# Designing a minibinder against the putative licABCH operon regulator

The target was the putative licABCH operon regulator from Peptostreptococcaceae, possibly a single domain of it.

Target sequence: MDTGYVYEDVNVKDFFDRNLYFTDLNCKSKEEVLDFMSDALLKKDIIDEEMKKSYFEREKIATTEIGNMVSMPHGSKGNIKENKIVVGILKEPIDWEYGKVRLVIMLALNNEKILDYEQVFSNIYNKLDTTSKVVNICENKSYEKFIKLF

Starting minibinder: MSKEEKKKEFKKQFEKIIKEERKLIKEALKAVEDGDKEKAPELKKELENLAKNIDKLLDAYKGEDIDVNDMKVDLILAKYQIKDLLKMLSQ

Predicted complex (target, then binder):
């Protein structure tokens, strides 16, 4: 057993929050989605205004779509007080950049702790890597069922 | 190499990779829309090479204490976007 530098495995389940899980969002554009979901973080004082602005700036640089009607918005500047992931399920798929999106996974992950981002993304992506998996999540609309996936 | 020099080199490689990815996304989507079976093999090869370059960059700076986490997130996302494009080109 060879451990040079050991940190606890990331438990992505702890980043989700029932009060940051939204269904039937009636947003019509990616900008409306980014605004609503980042405002949820602002209202809880999890992020600051610079971080909110950075979600929009980052999306302009390159799409955060990962296929299967999923996007994973993330910011690049500003302050994050605690690690949170916002889940948004749109009532109807909307145009993003190259495809349609219905499930939005917005990341608010701060850098004050060492995070294994490859592990975090792998844990999430493996539950979203087919359209069938994503459709099931979007149709179940249940936080309890969603969190059990992790 | 200083932390600042390492960050500048990482950013240089990152920007090259992301520019190429944006180009390949457009080309792959057009090939899928057009049903261009002749372009698909070369596009798949270019996407596979890009994914390898992403892995090389991430591995080269693994464990480094430099402020590039936002770019690392973008590279990991790019790998999943490449997987999606490869699936689309294989249909």
């Amino acid at each position: 057993m060879d451990t040079g530098y050991v940190y606890e495995d990331v438990n992505v389940k702890d980043f989700f929050d029932r009060n940051l899980y939204f269904t039937d969002l009636n947003c019509k554009s990616k900008e409306e989605v980014l605004d609503f979901m980042s405002d949820a973080l602002l209202k809880k004082d999890i992020i600051d205004e610079e971080m909110k602005k950075s979600y929009f700036e980052r999306e302009k640089i390159a799409t955060t779509e990962i296929g299967n009607m999923v996007s994973m918005p993330h910011g690049s500047k500003g302050n994050i007080k605690e690690n949170k992931i916002v889940v948004g399920i749109l009532k109807e798929p909307i145009d993003w950049e190259y495809g349609k999106v219905r499930l939005v996974i917005m990341l608010a992950l701060n850098n004050e702790k060492i995070l294994d981002y490859e592990q975090v993304f792998s844990n999430i992506y493996n539950k979203l890597d087919t359209t069938s998996k994503v459709v099931n999540i979007c149709e179940n609309k249940s936080y309890e069922k969603f969190i059990k996936l992790f | 190499m200083s932390k600042e020099e390492k960050k500048k080199e990482f950013k240089k490689q990152f920007e090259k990779i992301i520019k190429e990815e944006r180009k390949l996304i457009k080309e792959a989507l057009k090939a899928v829309e057009d049903g261009d079976k002749e372009k698909a093999p070369e596009l798949k090869k270019e996407l596979e090479n890009l994914a390898k370059n992403i892995d090389k960059l991430l591995d080269a700076y693994k464990g480094e204490d430099i402020d590039v986490n936002d770019m690392k997130v973008d590279l990991i996302l790019a790998k999943y976007q490449i997987k999606d494009l490869l699936k689309m080109l294989s249909q």

All structures and effects described here came from a predictive model, and no binding was measured.

## The middle of binder helix 3

Round 1 made the binder change Q81H, and the predicted effect was strongly negative. Q81 had hydrogen-bonded to the backbone of target T63 and E65 while resting against I66 in the same loop. Histidine lost these contacts and lay against target Y98 instead. A flexible side chain ending in an amide probably reached the loop backbone in a way that the shorter, stiffer histidine could not.

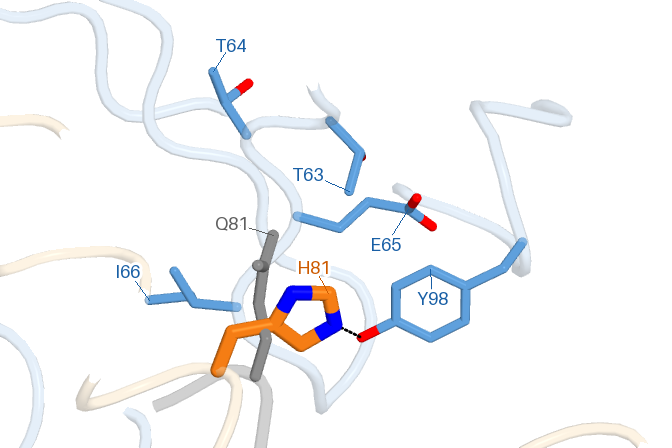
Binder Q81H near target T63, E65, I66 and Y98, with the old side chain in gray, the new one in orange and target residues in blue. The close-ups each come from a single predicted structure, whose polar contacts are dashed; only those that persist from model to model count as bonds in the text.

Round 2 tried I76V in the starting design, with a neutral predicted effect. Valine touched the same target residues as isoleucine: Y117, E118 and F121. This largely aromatic patch apparently accepted a slightly smaller hydrophobic group, but the change offered no advantage and was not kept.

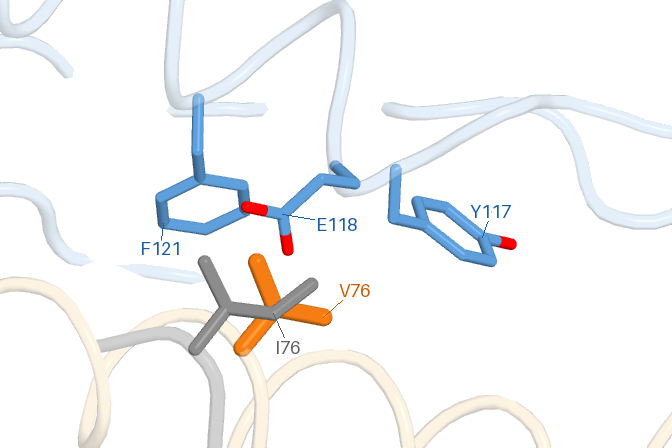
Binder I76V beside target Y117, E118 and F121.

In round 3, I76S had a negative predicted effect. Serine formed a hydrogen bond to target E118 and still touched F121, but no longer reached Y117. The comparison with valine suggested that a polar bond was a poor exchange for nonpolar surface here.

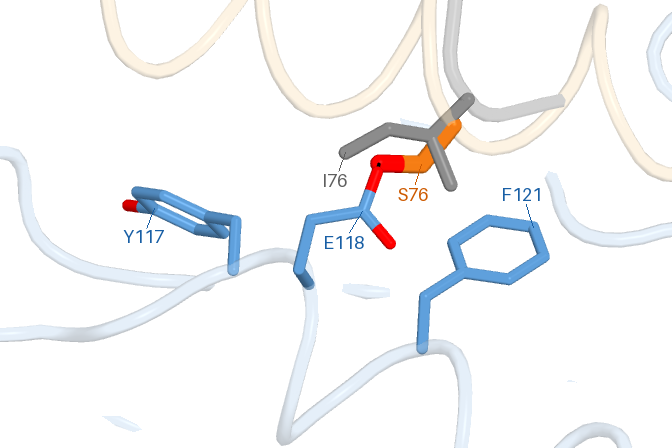
Binder I76S with target Y117, E118 and F121.

For Y80N, in round 4, the prediction was strongly negative. Binder Y80 had spanned target I66, F121 and Y125, whereas asparagine reached only the aromatic pair. The I66 contact had also vanished harmlessly in round 2, so the likelier problem was a small, polar amide facing hydrophobic rings. The starting design remained the current lead.

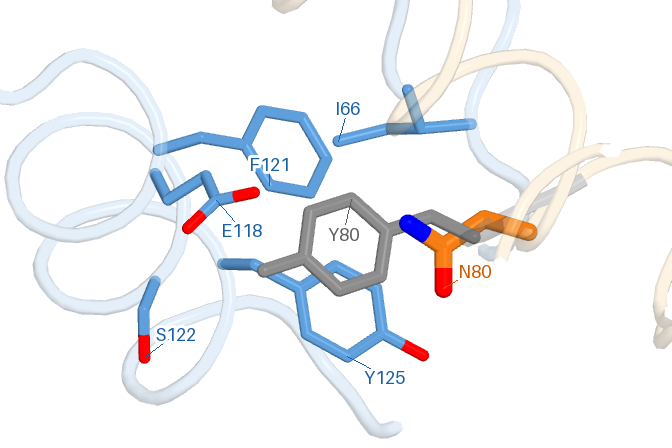
Binder Y80N among target I66, F121, S122 and Y125.

## Helix 3 and the surrounding rim

Round 5 introduced K83W, and the predicted effect was positive. Lysine had only grazed target Y125, and tryptophan made no consistent contact with the target. Neighboring binder D84 gained a contact with target I66, but the contacts did not clearly explain the benefit. The K83W design became the current lead.

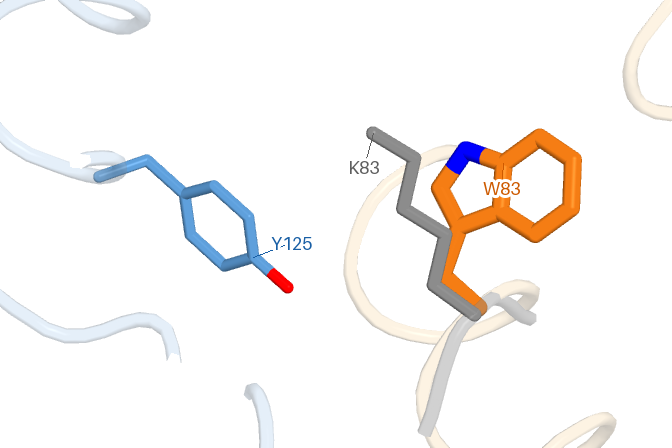
Binder K83W near target Y125.

Round 6 combined L29Y/K62F/Y80F, which left the prediction essentially unchanged. Binder Y29 lay against target Y98 as leucine had, and binder F62 kept the contact with target Y7 while adding D116. Binder F80 still covered target I66, F121 and Y125, though without a hydroxyl it lost the hydrogen bonds to the backbone of F121 and S122. The ring may have mattered more than the hydroxyl, although gains elsewhere could have hidden a cost. The set was not adopted.

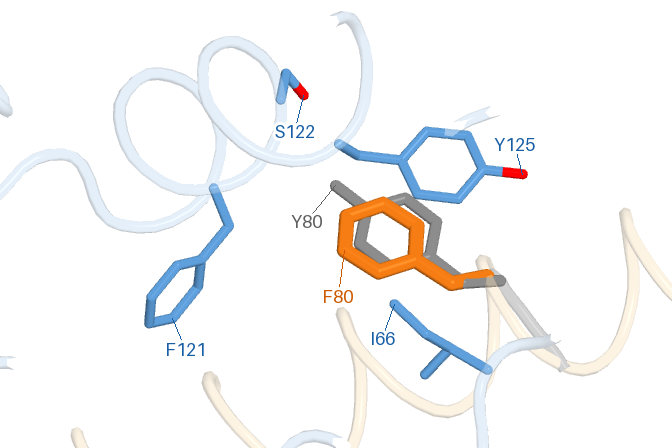
Binder Y80F with target I66, F121, S122 and Y125.

The changes in round 7 were L58F/D65I/I76F, and their predicted effect was neutral. Binder positions 58 and 65 lost their respective contacts with target E118 and Y5, while binder F76 occupied the familiar patch of target Y117, E118 and F121. Position 76 thus seemed tolerant of hydrophobic groups of different sizes, though phenylalanine was not tested alone. The current lead stayed in place.

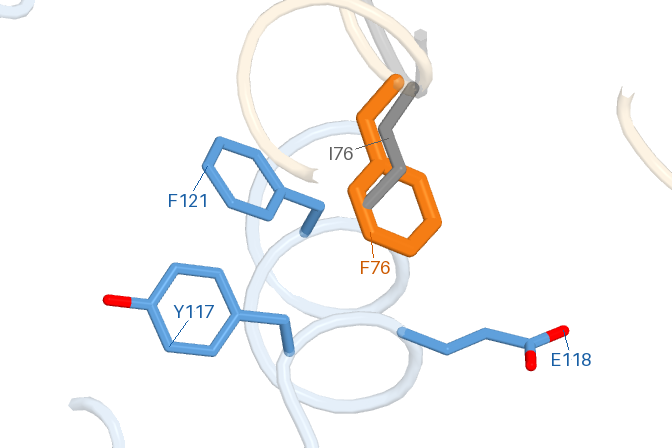
Binder I76F beside target Y117, E118 and F121.

## The target's T63–G67 loop and F121 helix

Round 8 made Q81H again, now alongside binder W83, and the predicted effect was strongly negative. This time histidine kept the backbone hydrogen bond to target E65 and the contact with I66, but lost the bond to T63. Binder D84 also let go of target I66 and Y98. Histidine had failed to engage the T63 backbone in both backgrounds, which supported the idea that the loop required glutamine's reach and geometry.

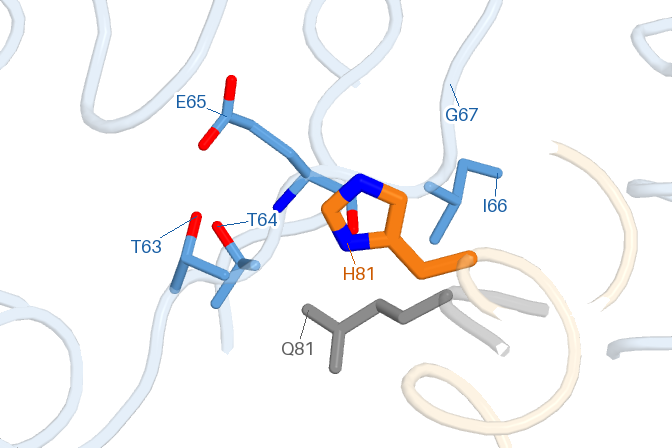
Binder Q81H along target T63, T64, E65, I66 and G67.

With R22S/G63K/Y80K, round 9 gave a strongly negative prediction. Binder K80 left target I66, F121 and Y125 and hydrogen-bonded to S122. Binder position 63 lost its backbone hydrogen bond to target Y7, position 22 remained only marginally in contact, and the whole binder shifted. Replacing a ring with a charge at a hydrophobic site was a plausible cause, consistent with Y80N, but the changes could not be separated.

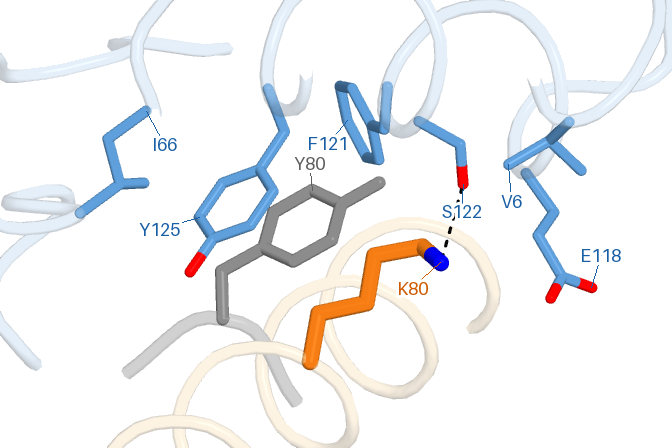
Binder Y80K near target I66, E118, F121, S122 and Y125.

Round 10 tested R22L/I76E/L77E, whose predicted effect was strongly negative. Binder L22 settled against target A62, which arginine had only brushed. Binder E76 kept the neighbors of isoleucine but brought a negative charge close to target E118. Binder L77 had touched target M72 and H74; glutamate lost M72 and made a salt bridge to target R58 and a hydrogen bond to H74. Charge repulsion and the cost of stripping water from carboxylates beside target F121 may have outweighed the new bonds. The current lead still carried only K83W.

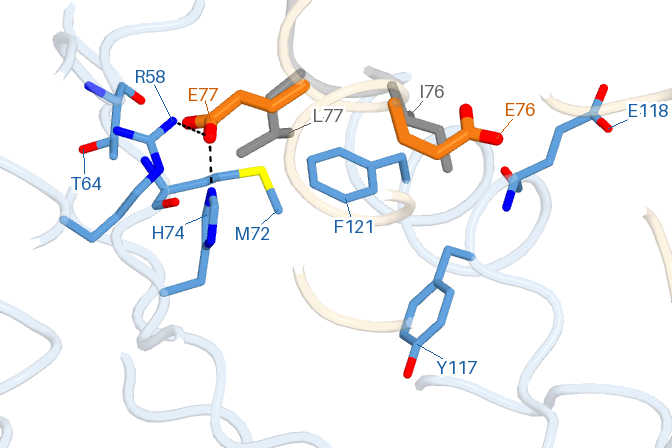
Binder I76E/L77E with target R58, M72, H74, Y117, E118 and F121.

Round 11 tested I66P/Y80L/D84Q, and the prediction was positive. Binder L80 retained hydrophobic contact with target F121 and Y125, giving up target I66 and the tyrosine's hydrogen bonds. Binder D84 had touched target I66 and G67 and bonded to Y98; the longer, neutral Q84 kept G67 and reached Y125, forming a hydrogen bond there. Binder P66 lightly brushed target N111, where isoleucine had made no lasting contact.

The binder also shifted. Its R22 bonded to the backbone of target I61, its I25 met target Y98 and its D67 paired with target K77, while contacts with target Y7 disappeared. The benefit may have come from this new seating as a whole, and no single change could be credited. All three joined W83 in the current lead.

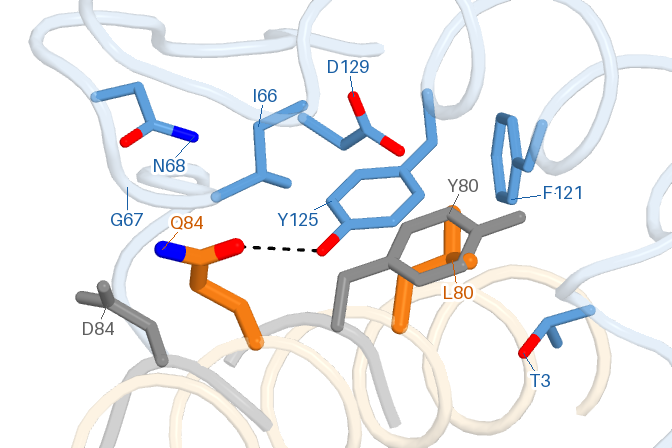
Binder Y80L/D84Q among target I66, G67, F121 and Y125.

## Along helix 3, from target D129 to H74

In round 12, the predicted effect of K87N was negative. Lysine had hydrogen-bonded to the backbone of target D129, whereas asparagine only skimmed target Y125, probably because it was too short to span the gap. The salt bridge between binder D67 and target K77 was lost as well. Lysine was retained.

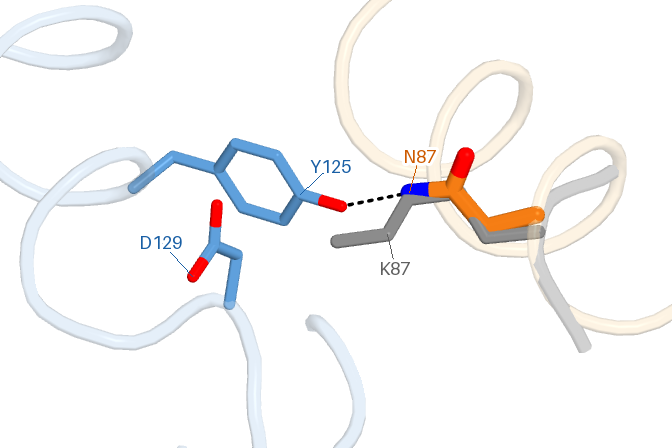
Binder K87N near target Y125 and D129.

Round 13 brought together R22K/V73E/L80Y, with a negative predicted effect. Binder K22 lost arginine's bond to the backbone of target I61. Binder E73 put a charge where valine had sat against target H74, Y117 and F121. Binder Y80 added a hydrogen bond to target E118, while binder Q84 lost its packing against target Y125. Tyrosine had served in earlier leads, and with other plausible costs present, this round could not establish that leucine was superior. The set was discarded.

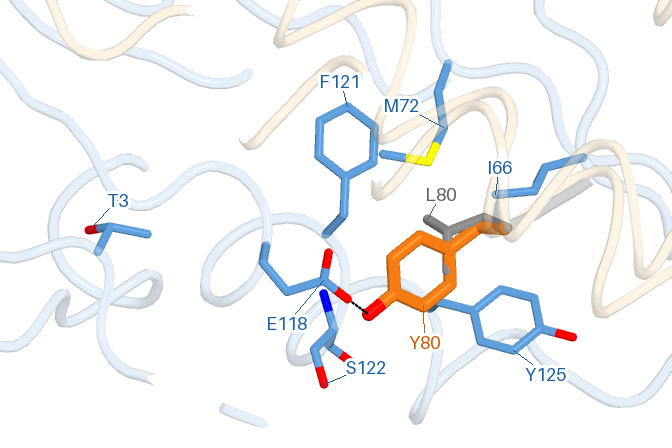
Binder L80Y with target E118, F121, S122 and Y125.

## The target's N-terminus and aromatic surface

K79R, in round 14, made no appreciable difference to the prediction. Lysine had touched target M1 and T3 and formed a salt bridge with E118, while arginine held no stable contact. Those interactions apparently contributed little, as is common for ion pairs exposed to water. The change was not carried forward.

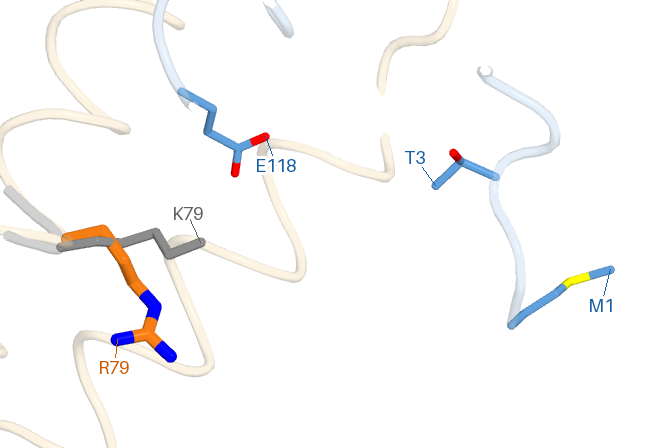
Binder K79R near target M1, T3 and E118.

Round 15 tried V73W, and the predicted effect was negative. Tryptophan kept valine's contacts with target H74, Y117 and F121 and extended to L107 and L109. No lost contact explained the result, though the bulky ring may have crowded a site suited to a small side chain. Touching more of the target did not in itself improve the design.

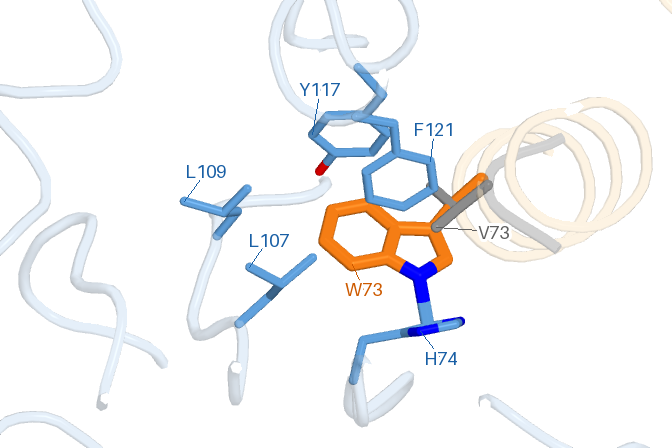
Binder V73W among target H74, L107, L109, Y117 and F121.

Round 16 made the reversion W83K, for a neutral predicted effect. In the current lead, tryptophan lay against target G4 and Y125, and lysine kept only Y125. The advantage seen in round 5 therefore seemed to depend on the surrounding sequence or pose. The salt bridge from binder D67 to target K77 also disappeared without evident cost, which made it a less likely explanation for rounds 12 and 13. W83 stayed.

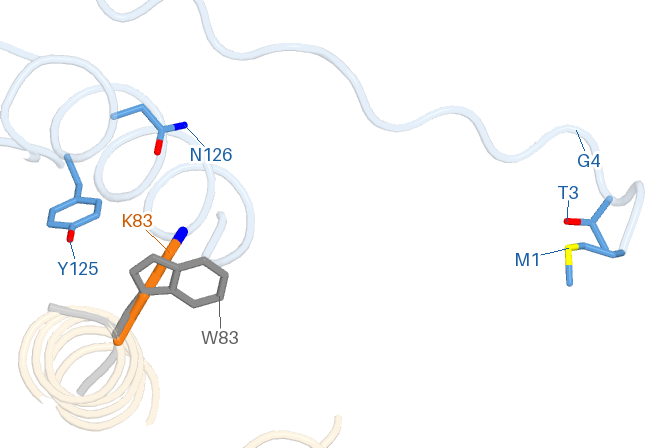
Binder W83K with target M1, T3, G4, Y125 and N126.

## The interface as a whole

The best design came from round 11 and carried I66P/Y80L/K83W/D84Q. Relative to the start, the predicted effect was strongly positive, and its interface was modelled with confidence.

Final minibinder: MSKEEKKKEFKKQFEKIIKEERKLIKEALKAVEDGDKEKAPELKKELENLAKNIDKLLDAYKGEDPDVNDMKVDLILAKLQIWQLLKMLSQ

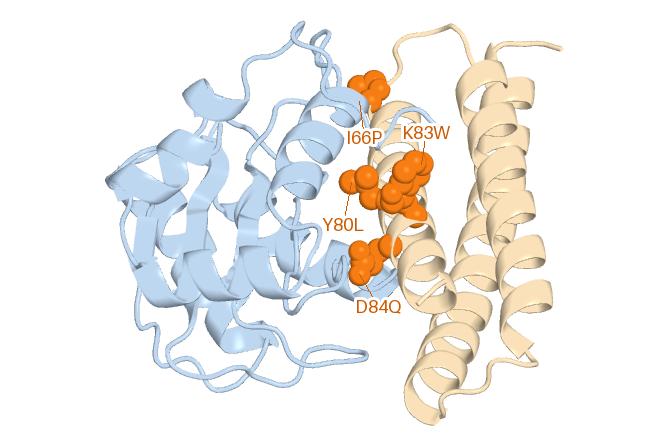
The whole final complex, with the target in pale blue, the binder in pale orange and side chains that differ from the start as orange spheres.

The predictions favored a binder whose helix 3 laid a hydrophobic stripe across target H74, Y117, F121 and Y125. That meant a compact valine at binder position 73, a nonpolar residue of adaptable size at 76, and leucine or an aromatic ring at 80. Leucine at 77 completed the stripe, though it was replaced only in combination with other changes.

Around the stripe, the predictions favored long polar side chains that reached the target backbone: above all binder Q81 for target T63 and E65, and also binder K87 for target D129. Binder P66, L80 and Q84 were supported as a group, while positions 79 and 83 were tolerant in the final design. Binder D74 paired with target R58, and helix 1 leaned on target Y98, but neither interaction was tested in isolation.

The predictions disfavored histidine at binder position 81, the shorter asparagine at 87, tryptophan at 73 and small polar residues at 76 or 80. Every combination that placed a charge in the hydrophobic stripe also had a negative predicted effect, even when it created new hydrogen bonds or a salt bridge.